Edits to an antibody Fv against a Pseudomonas NIPSNAP protein

The target is a NIPSNAP domain-containing protein from Pseudomonas.

Target sequence: MITCHVKYVIDPYQLAEFEAYSKAWIGIVQRLGGTHHGYFLPSEGASNIAYCLFSFSSLAEYERYRQAALSDPQSTALVASVVEKKFILSYERSFMRPLLS

Starting Fv, with its heavy chain (HC) and light chain (LC) each numbered sequentially: VH: QVQLQQSGPRLVRPSQTLSLTCAISGDSVSNSKVLWSWIRQSPSRGLEWLGRTYYLKKWYNDYAVSVKSRITVNPDTSRNQFTLQLNSVTPEDTALYYCARLDDWLFPLFNGYAEYWGQGTLVTVSS VL: QSALTQPASVSGSPGQSITISCTGTSSDVLRSNEVNWYQQHPDKAPKVLLYENFKRASGVSSRFSGSKSGNTASLTISGLQAEDQADYHCSSLNSNREDVFGGGTKLTVL

In silico complex, binder last:
């Protein structure tokens, strides 16, 4: 089991756009074989930092998801919104071993 | 087999416009899975990305801040090529210019990498 | 004044391992994005070696490996060979989606 952790730095004037993007991407990960653990949006503290977590059985399965996402029409539509509006300023992706109970 | 063939003048006078063309074979300039970039190299600044064009339901451009006021990168689907125009050049624009195709992009998750490069065009900006 | 800093030169003997570092000069480059590595022999265009920190491009020897920790990325070449003598460039994407390159590292095989 491998968990992908992503930290996002978001344009603080476009949090609504990021939220719509995040909702759609949960569905894409699940459809392409991942387990999505959710997005964690700003509440108290930093106003433009968000996190998400999703898992695959292995890095090999993550790579299959990556290749599928490159040609997926729904992924392409979401990327067009990111390219057009630029609501994600930066991200940091890490692959982690989950420790559950 | 993808190949990128560059053409354009090798000498440009200061204040003029530098224009280069990158002809594509083995792929389409409208391929939505790739980015088409211009990158230059000089002894003083090393490799320097200038800009890109790409198709994702429509055409997009991104330009380096350092040249954004002077640069245009255009696709030409009828000739299957893309071009660089850099206005108001100075001797600091003297460099070896490359076109490149970057594969496997999906912003913001995947940045892409320059899998294919043109042969390079050394452009001198001098009176 | 690249946003990515590399040593100007490194050297090693055949059969040794060497490591080339690439450090972001601001937190928004390497800490936030992934690194690519390019090899460039004299008078030739760069050739991609690694992408997404550690993935080898097609046809690249397993002697080339990569890692990233914090704002520092590393390219390691094991079993150094004469043909590895070249310039090596790291690159990444900044917050404006500009591709940024390090200043390059000249590797000399002694």
């Amino acid at each position: 089991m491998i968990t992908c952790h992503v930290k996002y730095v978001i344009d603080p004037y476009q949090l609504a756009e990021f939220e719509a993007y995040s909702k759609a991407w949960i569905g894409i990960v699940q459809r392409l074989g991942g387990t999505h653990h959710g997005y964690f949006l700003p509440s108290e503290g930093a106003s433009n930092i968000a996190y998400c977590l999703f898992s695959f059985s292995s890095l090999a399965e993550y790579e299959r998801y990556r290749q599928a996402a490159l040609s997926d029409p729904q992924s392409t539509a979401l990327v067009a919104s990111v390219v057009e509006k630029k609501f994600i300023l930066s991200y940091e992706r890490s692959f982690m071993r989950p420790l559950l109970s | 087999q993808v190949q990128l063939q560059q053409s354009g003048p090798r000498l440009v006078r200061p204040s003029q416009t530098l224009s280069l063309t990158c002809a594509i074979s083995g792929d389409s300039v409208s391929n939505s899975k790739v980015l088409w970039s211009w990158i230059r190299q000089s002894p003083s600044r090393g490799l320097e990305w200038l800009g890109r064009t790409y198709y994702l339901k429509k055409w997009y451009n991104d330009y380096a801040v350092s040249v954004k006021s002077r640069i245009t990168v255009n696709p030409d689907t009828s000739r299957n090529q893309f071009t660089l125009q850099l206005n108001s050049v100075t001797p600091e624009d003297t460099a070896l210019y490359y076109c490149a195709r970057l594969d496997d992009w999906l912003f913001p998750l995947f940045n892409g990498y320059a899998e294919y490069w043109g042969q390079g065009t050394l452009v001198t900006v001098s009176s | 004044q690249s946003a990515l800093t590399q040593p100007a030169s490194v050297s090693g003997s055949p059969g040794q391992s060497i490591t080339i570092s690439c450090t972001g000069t601001s937190s928004d480059v390497l800490r936030s994005n992934e690194v690519n590595w390019y090899q460039q022999h004299p008078d030739k265009a760069p050739k991609v070696l690694l992408y997404e920190n550690f993935k080898r491009a097609s046809g690249v020897s397993s002697r080339f490996s990569g890692s990233k920790s914090g704002n520092t990325a590393s390219l390691t070449i094991s079993g150094l060979q004469a043909e590895d003598q070249a310039d090596y460039h790291c690159s990444s994407l900044n917050s404006n989606r500009e591709d940024v390159f390090g200043g390059g590292t000249k590797l000399t095989v002694l």

Every structure and outcome here is a computer prediction, and none has been measured in a laboratory.

The starting design is the first template, on which edits are made and against which they are judged. The first candidate carries HC L56R/F107M. HC Leu56 rests against target Thr76, Val79 and Ala80, while HC Phe107 grazes target Val79 and Val82. Predicted affinity decreases relative to the template. The candidate cannot be placed reliably, so its contacts are unknown. A charged arginine may suit that largely nonpolar helix face poorly, but either edit could be responsible.

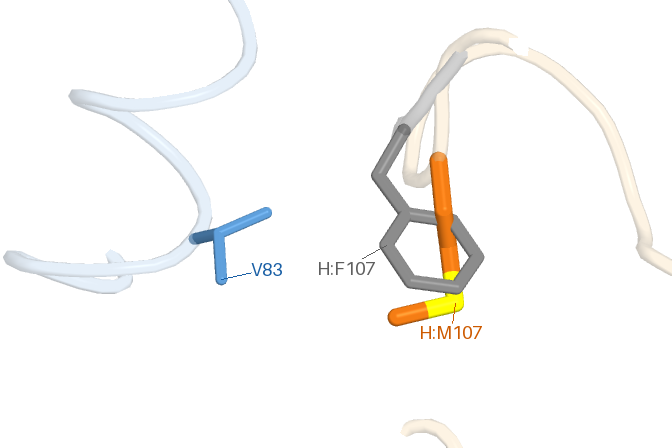
HC F107M near target Val83, with the old side chain in gray, the new one in orange and target residues in blue. Throughout, dashed lines are the polar contacts of just the one model drawn; a bond that most other predictions lack is treated as absent in the text.

HC D104N changes a CDR-H3 aspartate that forms a salt bridge and a backbone hydrogen bond with target Arg66 and touches target Leu70. We'd expect binding on par with that of the template, which stays. The asparagine keeps the backbone bond and hydrogen bonds to target Arg66 and Gln67. Neutral polar contacts can apparently stand in for the charge pair.

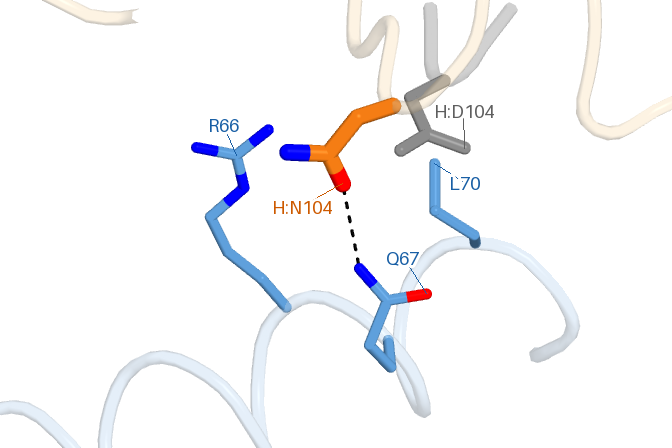
HC D104N with target Arg66, Gln67 and Leu70.

LC S95L replaces a CDR-L3 serine that only brushes target Leu89. Carrying it, the binder is predicted to attach with about equal firmness, and the edit is not kept. The leucine also just brushes Leu89, probably burying too little surface to matter.

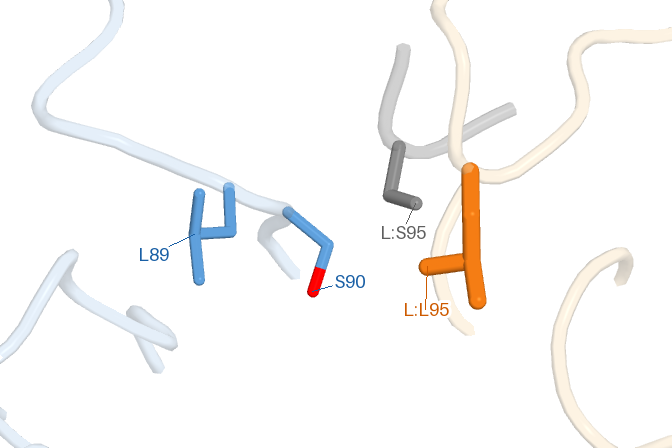
LC S95L beside target Leu89 and Ser90.

HC L56F puts an aromatic ring in place of the CDR-H2 leucine lying on target Thr76, Val79 and Ala80. Computed affinity falls below the template's. The phenylalanine touches the same residues, but contacts change elsewhere, with HC Trp105 losing target Val79. The larger ring may disturb nearby packing, so being hydrophobic seems insufficient here.

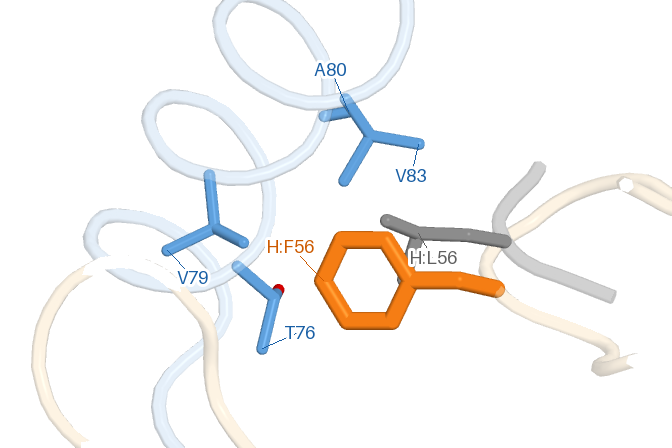
HC L56F against target Thr76, Val79, Ala80 and Val83.

HC D104Q/L106D alters two CDR-H3 residues: Asp104, which engages target Arg66 and Leu70, and Leu106, which lies against target Ala69 and Val79. We'd expect this candidate to bind about as well as the template, which is retained. The glutamine keeps the backbone bond to Arg66 and hydrogen bonds to target Gln67, and the new aspartate forms salt bridges with target Arg66 and Arg93. The negative charge has in effect moved along the loop, and its new pairings may offset the nonpolar contacts given up.

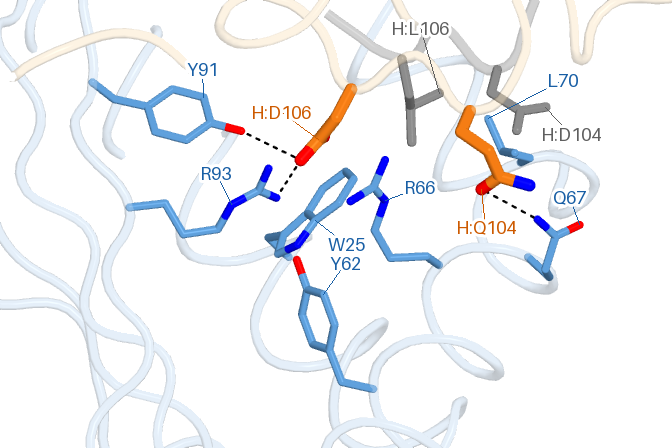
HC D104Q/L106D among target Trp25, Tyr62, Arg66, Gln67, Leu70, Tyr91 and Arg93.

HC L56Y returns to the leucine on target Thr76, Val79 and Ala80. With tyrosine there, the binder is predicted to attach far less firmly, and no dependable bound arrangement emerges. Taken with the phenylalanine result, this suggests that a ring fits poorly and that a hydroxyl, which is costly to bury without a partner, compounds the problem.

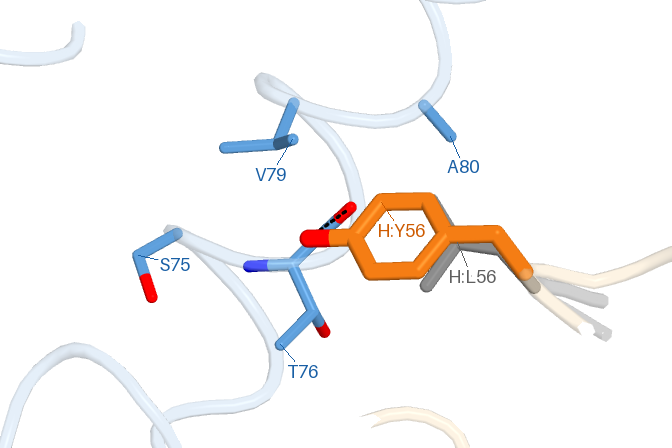
HC L56Y near target Ser75, Thr76, Val79 and Ala80.

HC L56D/F110I changes that same leucine together with CDR-H3 Phe110, which leans on target Arg66. Predicted affinity drops sharply from the template's, and the placement is too uncertain to give contacts. Stripping water from a carboxylate against a nonpolar patch is a plausible cause, though the isoleucine's share cannot be separated out.

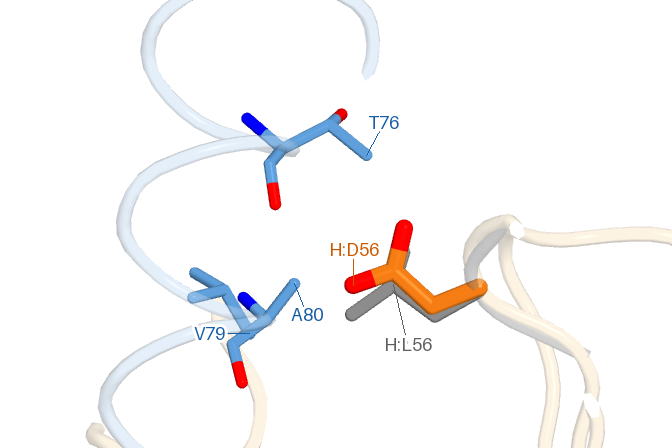
HC L56D, laid onto the template's pose, with target Thr76, Val79 and Ala80.

HC L106F/LC E52N spans both chains. HC Leu106 touches target Ala69 and Val79, and LC Glu52, in CDR-L2, forms a salt bridge with target Arg66 while sitting near the like charge of target Glu63. We'd expect weaker binding than the template's. The phenylalanine keeps the leucine's partners and adds target Trp25, Leu70 and Ser75, but the asparagine only grazes target Arg93, and HC Leu56 loses target Thr76. The lost salt bridge may outweigh the extra packing, or the ring may itself be a poor fit.

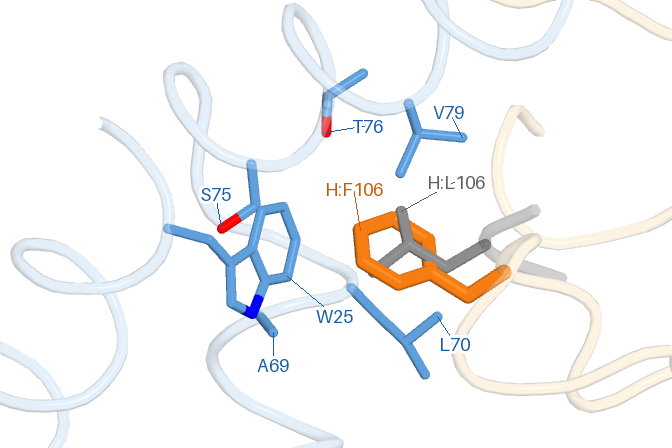
HC L106F among target Trp25, Ala69, Leu70, Ser75, Thr76 and Val79.

The next candidate is HC F110E/LC Y51D. HC Phe110 contacts target Arg66, whereas LC Tyr51, in the framework, has no consistent contact with the target. The binder is predicted to attach about as firmly as the template, and neither edit is carried forward. HC Glu110 forms salt bridges with target Arg66 and Arg93 and touches target Tyr91, while LC Asp51 finds no regular partner. LC Glu52 loses its own bridge to Arg66, so the new acid may partly be replacing an existing interaction.

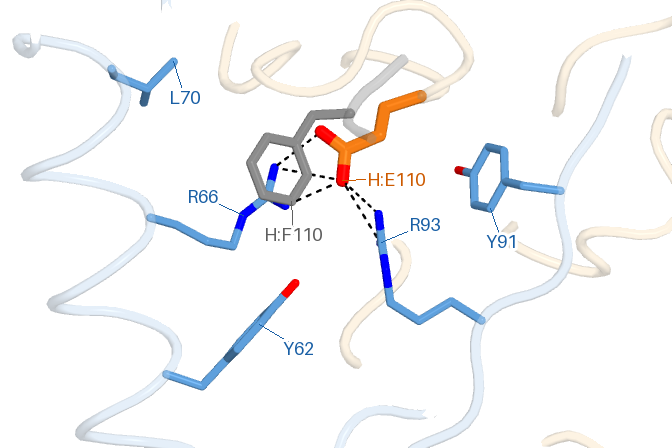
HC F110E with target Tyr62, Arg66, Leu70, Tyr91 and Arg93.

HC K33D/Y60M involves two loops. In CDR-H1, Lys33 lightly touches target Leu70 and Ser71. In CDR-H2, Tyr60 lies against target Val83 and Glu84 and hydrogen bonds to the latter. Modelled affinity falls far below the template's, with no trustworthy pose to inspect. Methionine cannot reproduce the tyrosine's ring or hydroxyl, and the other edit reverses a charge, so either or both could matter.

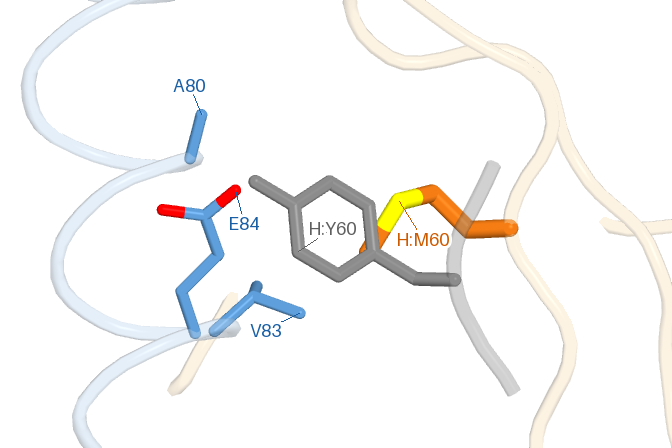
HC Y60M near target Ala80, Val83 and Glu84.

HC K57L/W105F replaces a CDR-H2 lysine that has no regular partner on the target and a CDR-H3 tryptophan that rests on target Val79. We'd expect stronger binding than the template's, and this candidate becomes the template. HC Leu57 settles against target Thr76 and Ala77, while HC Phe105 only skims target Arg66, Leu70 and Val79. Nearby, HC Phe107 gains target Val83, though HC Leu56 loses target Thr76 and Val79. The leucine's added nonpolar contact with the helix is a plausible reason, but neither edit is tested alone.

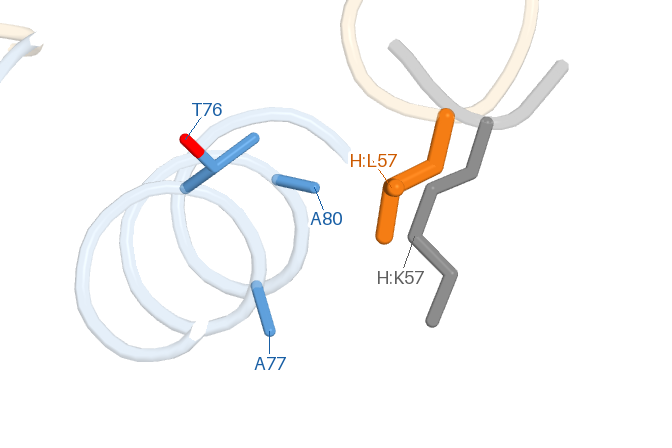
HC K57L with target Thr76, Ala77 and Ala80.

LC E34W/F54W changes CDR-L1 Glu34, which forms a salt bridge with target Arg93, and CDR-L2 Phe54, which brushes target Leu59. Carrying both, the binder is predicted to attach less firmly than the new template. LC Trp34 lies against target Arg93 and Phe95, and LC Trp54 still only brushes Leu59. Both LC positions 34 and 52 lose their salt bridges to Arg93, and HC Asp104 loses hydrogen bonds to target Arg66 and Gln67. Aromatic packing probably fails to repay these polar losses.

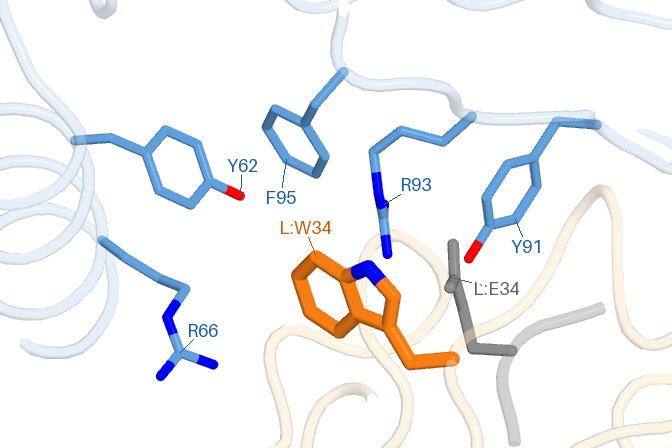
LC E34W with target Tyr62, Arg66, Tyr91, Arg93 and Phe95.

LC S95R revisits the CDR-L3 serine, which makes no lasting contact with the target in this template. Predicted affinity increases, and the edit joins the template. The arginine only grazes target Val9, Leu89 and Ser90, but the Fv shifts on the target: HC Leu56 regains target Val79, while HC Leu57 loses target Ala77 and HC Asp104 loses its bond to target Gln67. The repositioning may be what helps, since the arginine's own contacts explain little.

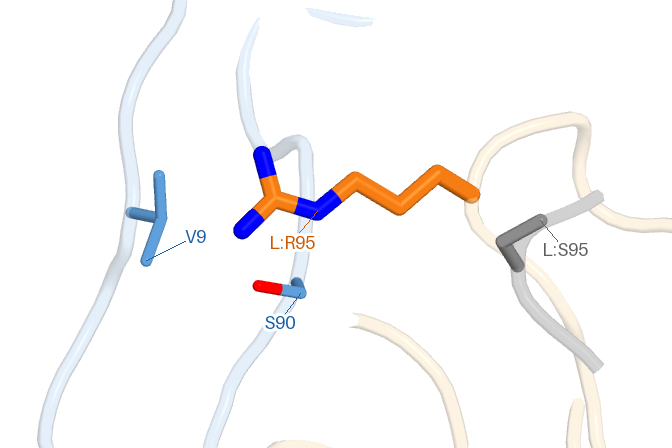
LC S95R beside target Val9 and Ser90.

HC K33Q replaces the CDR-H1 lysine, which now touches and hydrogen bonds to target Ser71. We'd expect weaker binding than the template's. The glutamine rests on target Leu70 instead, and HC Leu57 loses target Thr76. The shorter, neutral side chain seems unable to maintain the lysine's bond to Ser71.

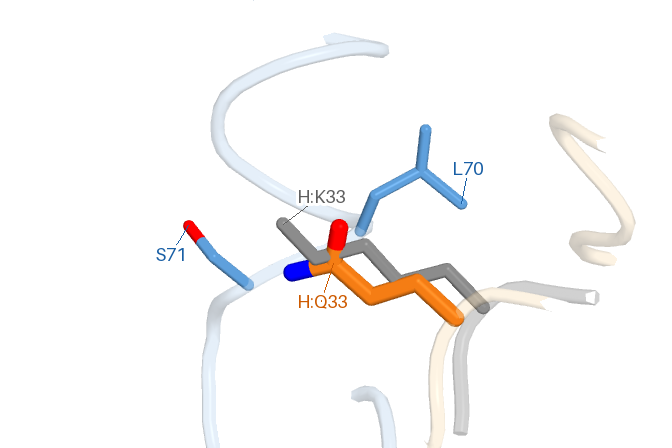
HC K33Q with target Leu70 and Ser71.

HC F110Y adds a hydroxyl to a ring that, in the current template, lies on target Val79 and Val83. The binder is predicted to attach less firmly. The tyrosine leaves both valines and just reaches target Arg66, and HC Leu56 also loses Val79. A polar tip probably sits badly on this nonpolar patch.

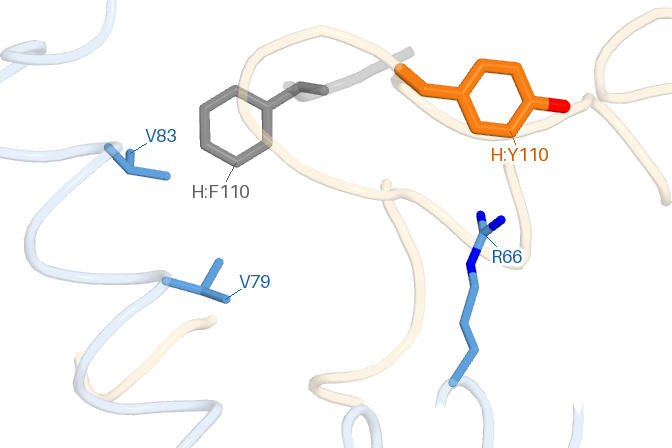
HC F110Y with target Arg66, Val79 and Val83.

HC F110L swaps the same ring on target Val79 and Val83 for an aliphatic side chain. Computed affinity is roughly maintained, and the template stays. The leucine keeps Val83 but not Val79, and HC Leu57 loses target Ala80. In this pose, nonpolar character appears to matter more than aromaticity.

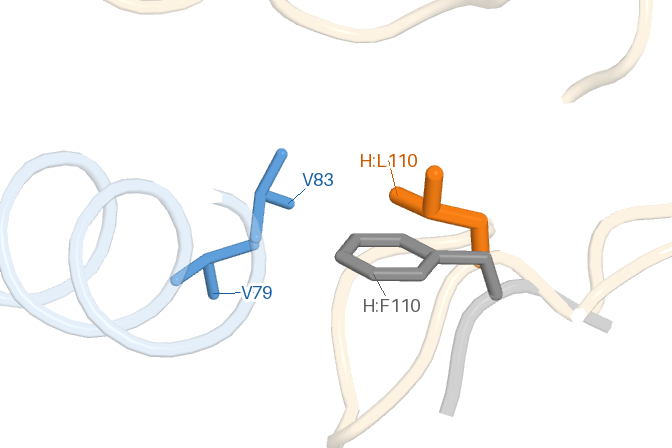
HC F110L with target Val79 and Val83.

HC F107S/LC E34G alters HC Phe107, which contacts target Val79, and LC Glu34, which touches and hydrogen bonds to target Tyr91 and forms a salt bridge with target Arg93. We'd expect weaker binding than the template's. The serine scarcely reaches Val79, and the glycine keeps none of the glutamate's contacts. LC Arg97 also comes near the like charge of target Lys86. Any of these changes could contribute.

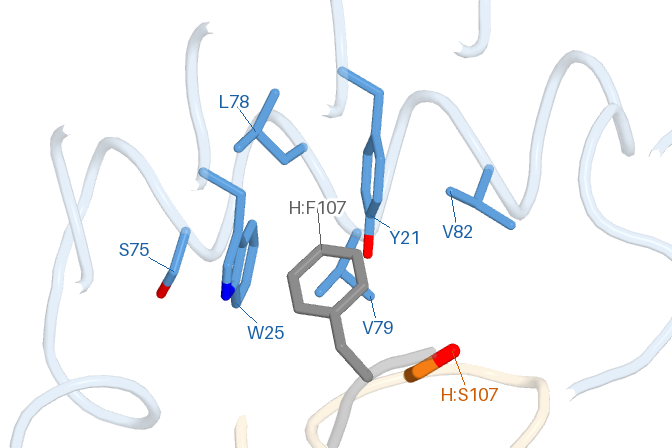
HC F107S among target Tyr21, Trp25, Ser75, Leu78, Val79 and Val82.

HC P108N replaces a CDR-H3 proline nestled against target Ile88 and Tyr91. Carrying it, the binder is predicted to attach less firmly than the template. The asparagine makes a backbone hydrogen bond with Tyr91 and a hydrogen bond to target Arg93, while neighbouring HC Phe107 picks up target Arg66, Ala69 and Arg93. Proline restricts the backbone, so losing its rigidity and packing may cost more than the new bonds return.

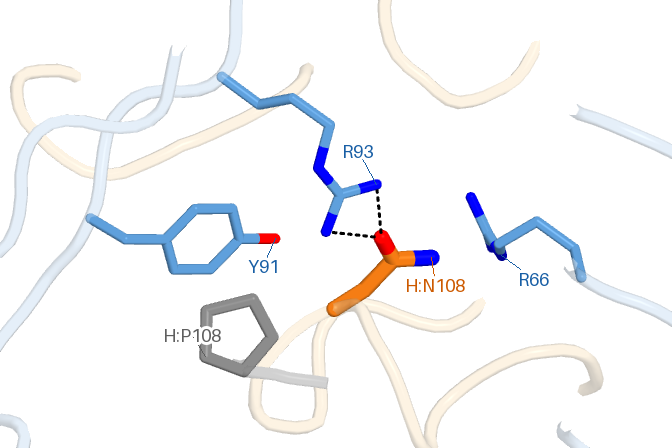
HC P108N with target Arg66, Tyr91 and Arg93, with the template laid onto the candidate's pose.

The best design overall carries HC K57L/W105F and LC S95R. It is predicted to bind far better than the starting design, and its interface is modelled with moderate confidence.

Final Fv: VH: QVQLQQSGPRLVRPSQTLSLTCAISGDSVSNSKVLWSWIRQSPSRGLEWLGRTYYLLKWYNDYAVSVKSRITVNPDTSRNQFTLQLNSVTPEDTALYYCARLDDFLFPLFNGYAEYWGQGTLVTVSS VL: QSALTQPASVSGSPGQSITISCTGTSSDVLRSNEVNWYQQHPDKAPKVLLYENFKRASGVSSRFSGSKSGNTASLTISGLQAEDQADYHCSSLNRNREDVFGGGTKLTVL

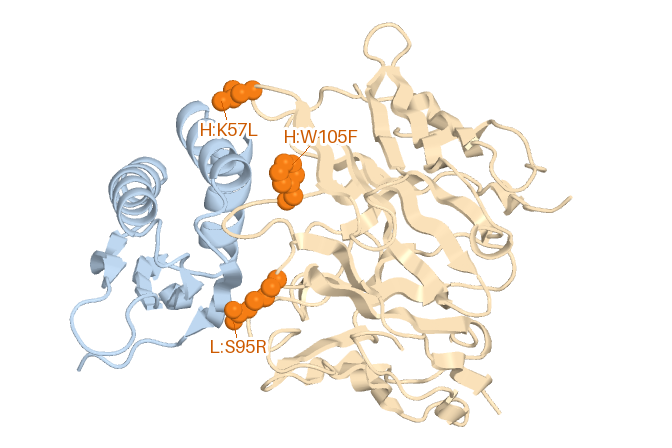
The final complex, with the target in pale blue, the binder in pale orange and side chains that differ from the start as orange spheres.

The predictions favor a binder that covers the target's helix face at Thr76, Val79, Ala80 and Val83 with nonpolar side chains: leucines at HC 56 and 57, phenylalanine at HC 107, and phenylalanine or leucine at HC 110. HC Tyr54 and Tyr60 extend that cover at target Val83, and HC Pro108 fits against target Ile88 and Tyr91. Around this patch they favor matched polar partners, with HC Lys33 at target Ser71, HC Lys58 and Tyr60 at target Glu84, LC Glu34 at target Arg93, and LC Glu52 at target Arg66 and Arg93. Arginine is favored at LC 95, though the reason is unclear.

They disfavor aromatic rings at HC 56 and, in the final pose, tyrosine at HC 110, glutamine at HC 33 and asparagine at HC 108. Charge at HC 56 and removal of HC Tyr60 or either LC glutamate also look unfavorable, although that evidence comes only from paired edits. Candidates with new CDR-H3 acids facing the target's arginines bring no predicted gain, so an added contact should be weighed against whatever it displaces.